# Design review: a nanobody against a DUF3781 domain-containing protein

The surface covered by the starting nanobody was a helix face and the loop following it, on a DUF3781 domain-containing protein from the Terrabacteria group.

Target sequence: MKKLIENLDKLHTTELGKIRILRNLEIENTDVVGYCKTIIKDPLSTITEKGKNFYISKADITLTVNKHSYTIITAHKKK

Starting nanobody (VHH): DVQLQASGGGSVQAGGSLRLSCVASQNLSSDYVLGWYRQVPGSQRERVALILDKATDYAGSVEGRFTISRDNAKNSIYLQMNNLKPEDSAVYYCRAINKRSYWGQGTQVTVSS

The predicted pose of the binder on its target:
């Protein structure tokens, strides 16, 4: 949990990941990684580590981050 | 500020094709996310297609039928719509996103059975 926060400078995604995050979270600008960092740093967020990933939840948002590469794998809003 | 002007809408029979165009007031660099959205009265705008550089994303309902593209020399974004269905009838909007989001005025597409 602290490991993710200490390594936020390594957080990244791909061009396809950028489109998908922007789509899924309905973001109004292209700094999708910056937006995800704000979610991860929010004191109301919960961070759990399972298998190869961190899972971050805040309100209706869930992020999945690979714990070795710090790649944002998925970002979703609850249905 | 970027201004976007969409055109190319019209009426077409089911199975037909249309090509939508959207012209930007200035050059759009490759770091813009560009897209097409559509809206029927009483509903929220829905994503149709997005493009960033060479990466594309389509709504499942249009994949294989619609193609988004860009022409940087003409500051233009296109949506080629093939095999049109009545459920594709909507007002179509183009969008450009960098540090903020810019929207074009809509162009009506009407597909009759």

Numbering runs sequentially along each chain, not by an antibody scheme. All structures and changes in binding were computed, not measured.

The target's helix presented E15, L16, K18, I19, L22 and R23, and its loop I27, E28, N29 and T30. The binder's CDR2 lay along the helix, with D53 near target E15 and D57 salt-bridged to target R23, which also met binder framework residue R47. In CDR1, V33 rested on target L22 and T30, while CDR3 met the loop through R95, I97, N98 and S101. Each design was made from the incumbent, the best one up to that point.

## 1. A55V

The A55V design's predicted affinity was higher than that of the starting nanobody, and it became the incumbent. In CDR2, alanine had rested against target E15 and L16, whereas valine rested against L16 alone. A larger nonpolar group may have suited that leucine, but the contacts did not clearly explain the gain.

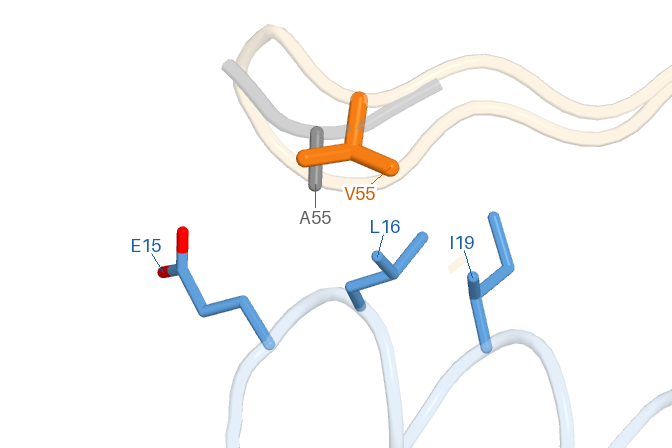
A55V beside target E15, L16 and I19, with the old side chain gray, the new one orange and target residues blue. Dashes in these pictures mark polar contacts in a single prediction; the text follows the consensus of the predictions, so the two can differ.

## 2. L52F

Modelled binding by the L52F design trailed that of the incumbent, so leucine stayed. This CDR2 residue had lain against target E15 and K18, and phenylalanine reached I19 as well. The added contact brought no benefit, perhaps because the rigid ring fitted these surroundings less well.

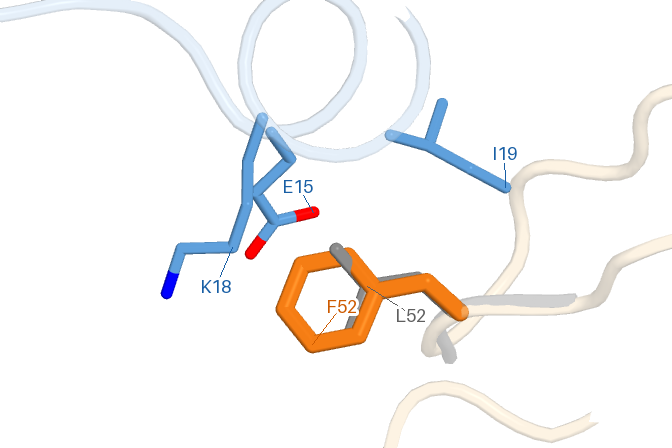
L52F with target E15, K18 and I19.

## 3. K99S

The K99S design, set against the incumbent, was predicted to be a roughly equivalent binder and was not adopted. In CDR3, lysine had only grazed target N29, and serine grazed N29 and T30; binder D57 also stopped packing against target R23. The lysine side chain apparently contributed little at this stage.

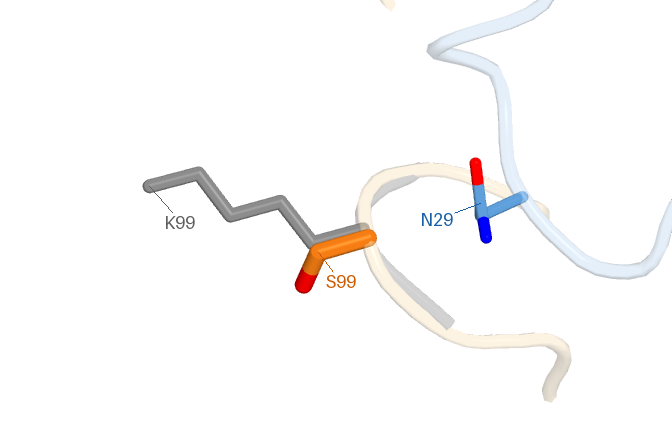
K99S with target N29.

## 4. S101R

Computed affinity after S101R was reduced, and serine was kept. This CDR3 residue had sat against target E28, with a hydrogen bond joining their backbones, while arginine merely brushed target L16. The salt bridge from binder R95 to E28 went too, as did packing of binder V33 on target T30 and binder D57 on target R23. A positive charge might seem suited to E28, but arginine was probably too bulky for so close an approach.

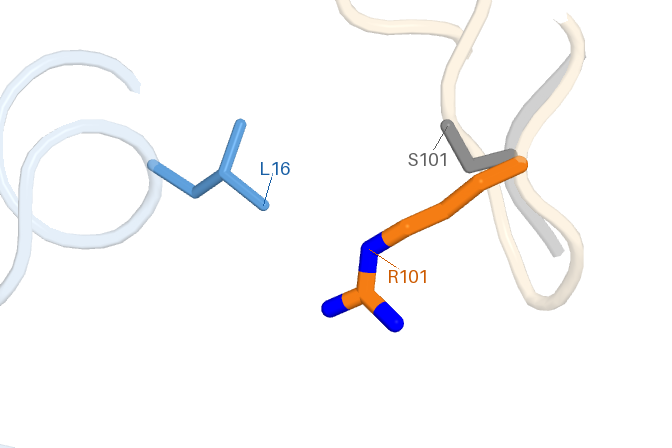
S101R with target L16, the old binder superimposed on the new pose.

## 5. D57S

The D57S design's predicted affinity was far lower than the incumbent's, and it was discarded. The CDR2 aspartate had contacted target I19 and formed a salt bridge with R23; with serine, the binder could not be placed reliably. Because binder R47 also lay near target R23, the acid may have been offsetting repulsion between two arginines.

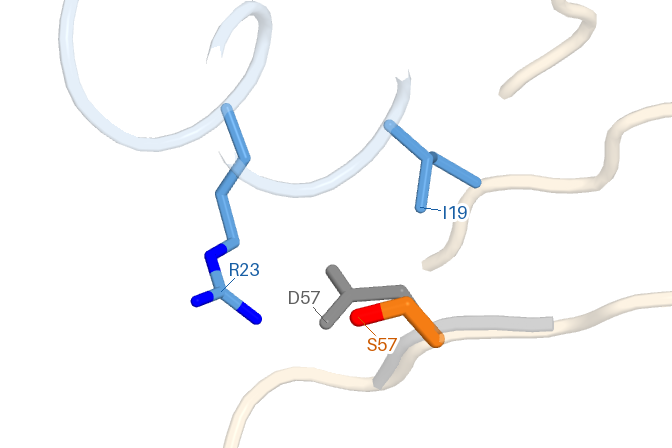
D57S superimposed on the earlier pose, with target I19 and R23.

## 6. D53E and I97L

Modelled binding with D53E and I97L fell far behind that of the incumbent, and neither was kept. In CDR2, D53 had been near the like charge of target E15, while I97 in CDR3 had nestled against target L22, N29 and T30. No dependable pose emerged. A longer acid could have worsened the repulsion, or leucine's different branching could have spoiled the fit; the effects were not separated.

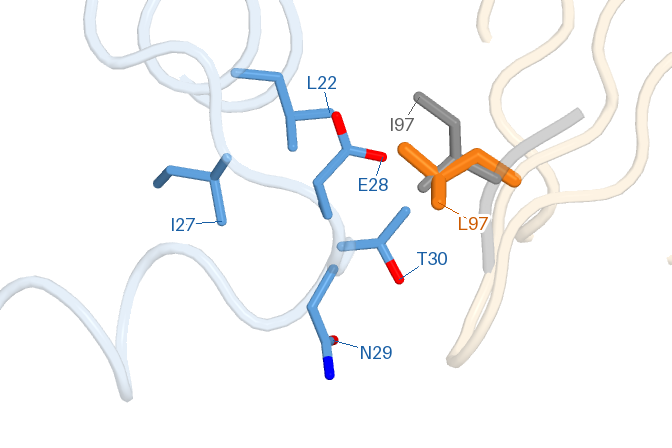
I97L with target L22, I27, E28, N29 and T30.

## 7. D53E, D57N and R95M

The design carrying D53E, D57N and R95M was predicted to be a far weaker binder than the incumbent and was dropped. It retained a negative charge at the position facing target E15, while removing the charges behind both salt bridges, binder D57 to target R23 and binder R95 to target E28. That loss plausibly explained why its placement became uncertain, though no single substitution could be blamed.

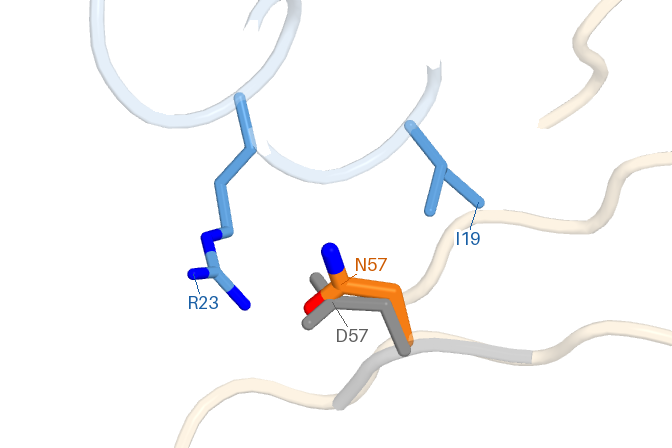
D57N overlaid on the earlier pose, with target I19 and R23.

## 8. I51L, R95I and S101T

Computed affinity after I51L, R95I and S101T was greatly reduced, leaving the incumbent in place. In CDR2, I51 had hardly met target I19, but R95 and S101 in CDR3 had both held target E28. The design had no reliable pose. Isoleucine could not replace the salt bridge, and threonine's extra methyl group may have crowded the loop.

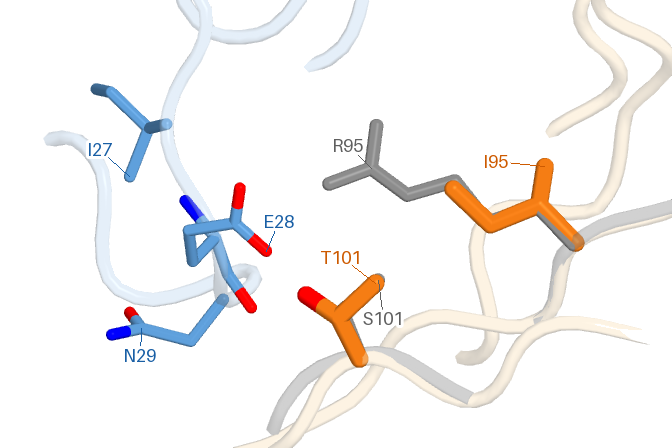
R95I and S101T overlaid on the earlier pose, with target I27, E28 and N29.

## 9. D53N and N98R

With D53N and N98R, predicted affinity was higher than the incumbent's, and both were carried forward. In CDR2, N53 packed against target E15 and hydrogen-bonded to it, where aspartate had presented a like charge. In CDR3, R98 kept asparagine's backbone hydrogen bonds to target T30. Exchanging a repelling acid for a neutral hydrogen-bond donor was an appealing explanation, although neither substitution was tested alone.

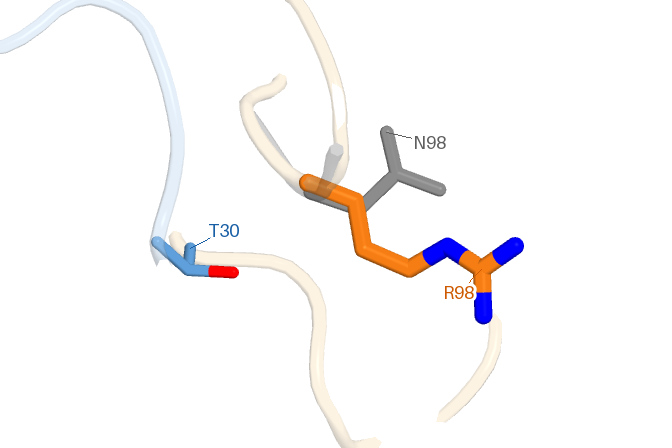
N98R with target T30.

## 10. I51V, I97V and R98L

Modelled binding with I51V, I97V and R98L surpassed that of the incumbent, which this design replaced. Binder position 51 still only skimmed target I19. The smaller V97 kept target N29 and T30 but lost L22, and L98 preserved the backbone bonds to T30.

Elsewhere, binder R95 gained a hydrogen bond to the backbone of target I27, and binder S101 gained bonds to the backbone and side chain of target E28. Together, the substitutions may have let CDR3 settle more closely against the loop.

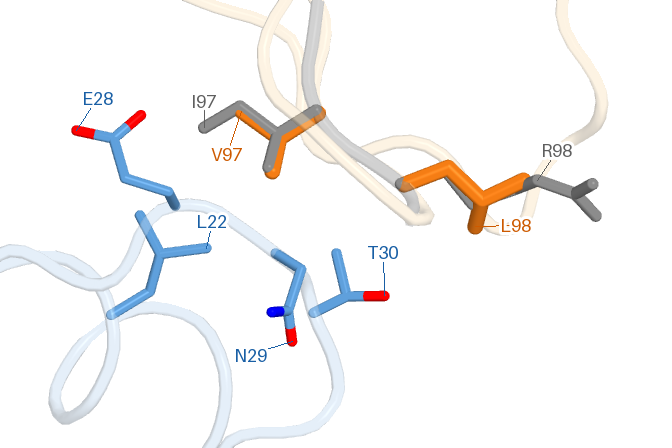
I97V and R98L with target L22, E28, N29 and T30.

## 11. V33T, L50K and S101R

The design combining V33T, L50K and S101R was expected to bind far more weakly than the incumbent and was set aside. Previously, V33 in CDR1 had covered target L22 and T30, L50 in CDR2 had covered target I19, and S101 had hydrogen-bonded to target E28. No trustworthy pose remained. Polar groups facing nonpolar helix residues probably compounded a substitution that had already fared poorly in design 4.

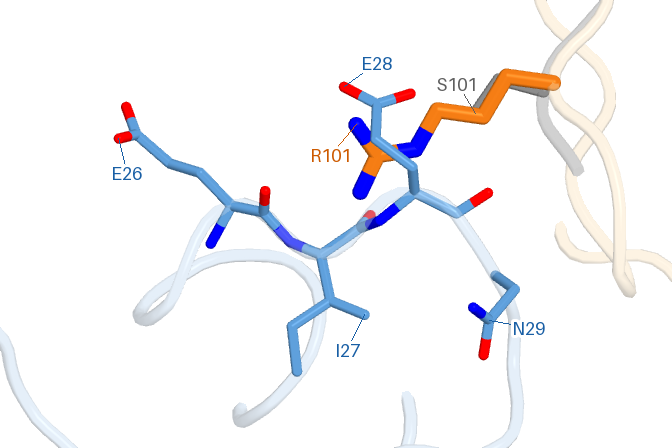
S101R superimposed on the earlier pose, with target E26, I27, E28 and N29.

## 12. R95M and R100N

Predicted affinity after R95M and R100N, both in CDR3, was sharply reduced, and the incumbent stood. The pose changed: M95 lay against target P43, whereas R95 had bonded to target I27 and E28. Binder R100 had only brushed target E28 and N29, and N100 made no consistent contact. Methionine offered length without charge, so loss of the salt bridge seemed the likelier cause.

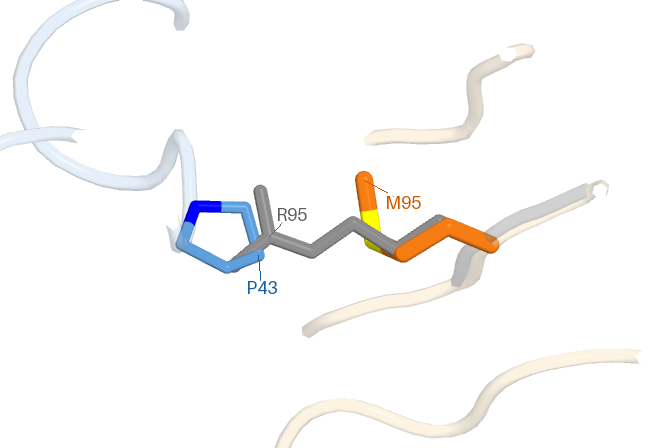
R95M with target P43, the old binder superimposed on the new pose.

## 13. Y32W, L52F and L98A

With Y32W, L52F and L98A, computed affinity was higher than the incumbent's, and all three were adopted. In CDR1, W32 lightly touched target T30, where tyrosine had made no stable contact. Binder F52 met target E15, K18 and I19, as leucine by then did, and A98 kept the backbone-to-backbone bond with T30 but lost the other hydrogen bond.

The backbone of binder D31 gained hydrogen bonds to target K18 and T30, and binder V33 exchanged T30 for K18. A repositioned CDR1 may have supplied the gain. Since L52F alone had done worse in design 2, its effect probably depended on its neighbours.

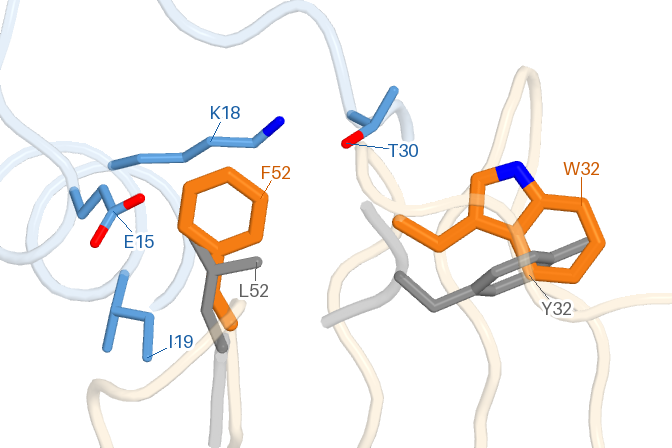
L52F and Y32W with target E15, K18, I19 and T30.

## 14. W32D, F52L and V97I

Modelled binding with W32D, F52L and V97I lagged behind that of the incumbent, and none was retained. Binder positions 32 and 52 kept their partners, but I97 met only target N29, where V97 had by then reached L22, N29 and T30. Although binder A98 gained a bond to T30, binder D31 lost its own, and binder V33 and V55 lost target K18 and E15, respectively. The fit appeared to have loosened across all three CDRs.

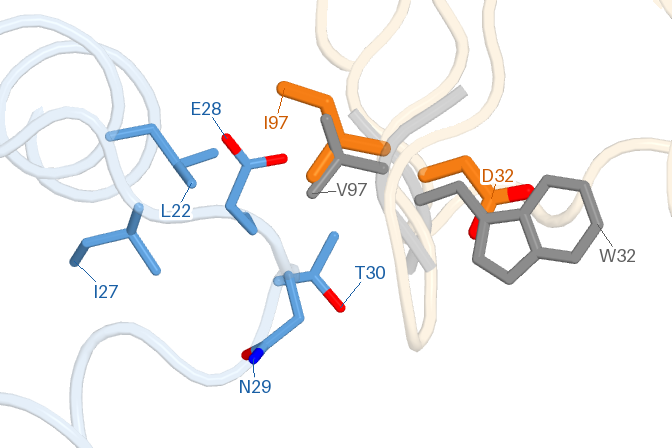
V97I and W32D with target L22, I27, E28, N29 and T30.

## 15. K99G

The K99G design, set against the incumbent, was a weaker binder in the prediction, so lysine stayed. In the incumbent its backbone had hydrogen-bonded to target N29; glycine only grazed that residue, and binder V97 lost its packing on target T30. As serine had been tolerated earlier, glycine's flexibility in CDR3 was a likelier cause than the lost charge.

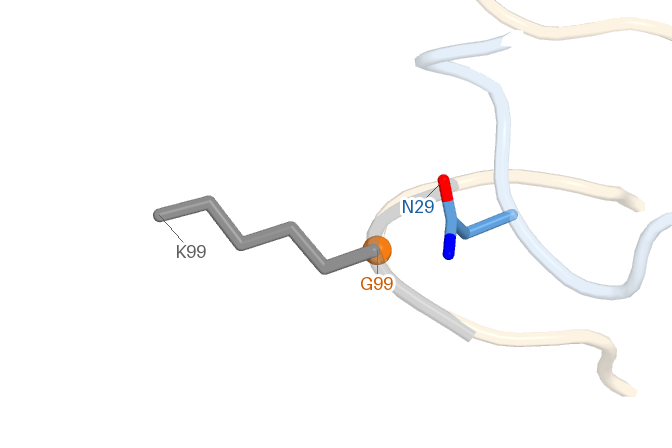
K99G with target N29.

## 16. V33R and A98V

Computed affinity after V33R and A98V was much reduced, and both were rejected. Binder V33 had fitted against target K18 and L22, and A98 had bonded to the backbone of target T30. The new design could not be positioned with confidence. Arginine would have brought bulk and a like charge to K18, a plausible cause given the variety that position 98 had accepted, though valine's effect was not isolated.

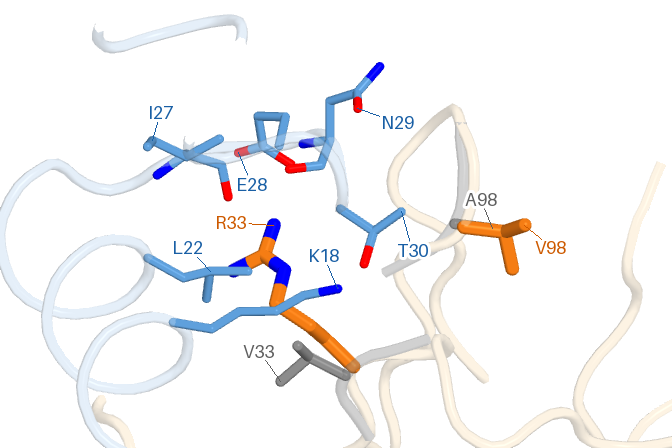
V33R and A98V overlaid on the earlier pose, with target K18, L22, I27, E28, N29 and T30.

## 17. R95T

The R95T design's predicted affinity was far lower than the incumbent's, so arginine remained. It had bonded to the backbone of target I27 and paired with E28, and no convincing pose formed without it. This single substitution isolated the importance of R95: short, neutral threonine presumably lacked both the reach and the charge.

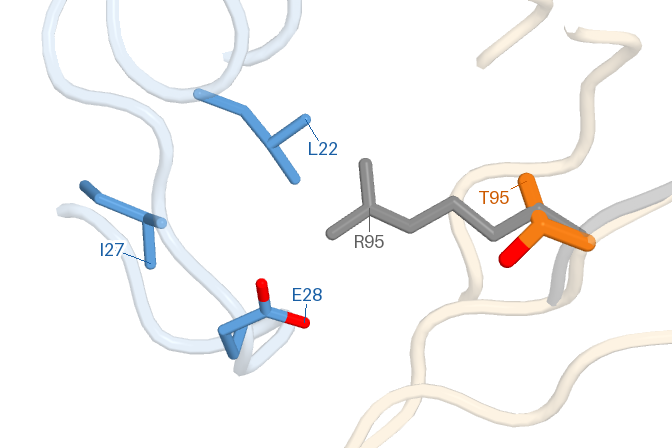
R95T superimposed on the earlier pose, with target L22, I27 and E28.

## 18. D31W, F52L and N53D

Modelled binding with D31W, F52L and N53D fell far short of the incumbent's, and the design was not kept. In an altered pose, W31 lay on target R23, replacing the CDR1 backbone bonds to target K18 and T30. Binder position 52 moved from target E15, K18 and I19 to I19, R20 and R23, while position 53 lost E15 and only skimmed R23. Restored repulsion with E15 and tryptophan's bulk could each have displaced the binder.

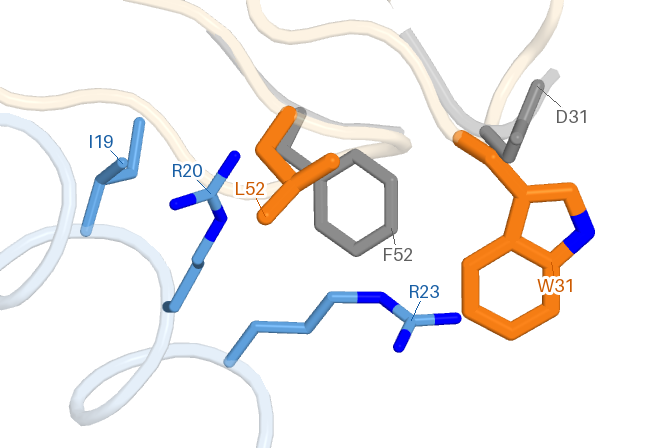
F52L and D31W with target I19, R20 and R23, the old binder superimposed on the new pose.

## The final design and the target's preferences

Design 13 was the best overall, with a confidently modelled interface and far better predicted binding than the start. It carried Y32W, I51V, L52F, D53N, A55V, I97V and N98A.

Final sequence: DVQLQASGGGSVQAGGSLRLSCVASQNLSSDWVLGWYRQVPGSQRERVALVFNKVTDYAGSVEGRFTISRDNAKNSIYLQMNNLKPEDSAVYYCRAVAKRSYWGQGTQVTVSS

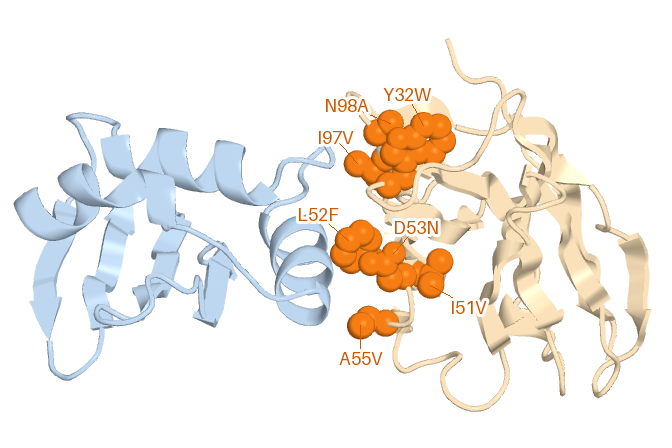
The final complex, with the target pale blue, the binder pale orange and side chains that differ from the start as orange spheres.

Above all, the predictions favored two charged binder residues, D57 opposite target R23 and R95 opposite target E28. Every design that replaced either fared far worse. Along the target's helix, they favored nonpolar side chains at binder positions 33, 50, 52 and 55, with neutral N53 facing target E15. Valine was preferred to alanine at 55, while phenylalanine at 52 succeeded only in combination.

Along the target's loop, they favored compact binder residues V97 and S101, together with backbone hydrogen bonds from binder positions 31, 98 and 99; position 98 accepted quite different side chains. They disfavored arginine at 101 and glycine at 99 and, on the weaker evidence of combined substitutions, an acid at 53, polar or charged residues at 33 and 50, leucine at 97 and tryptophan at 31.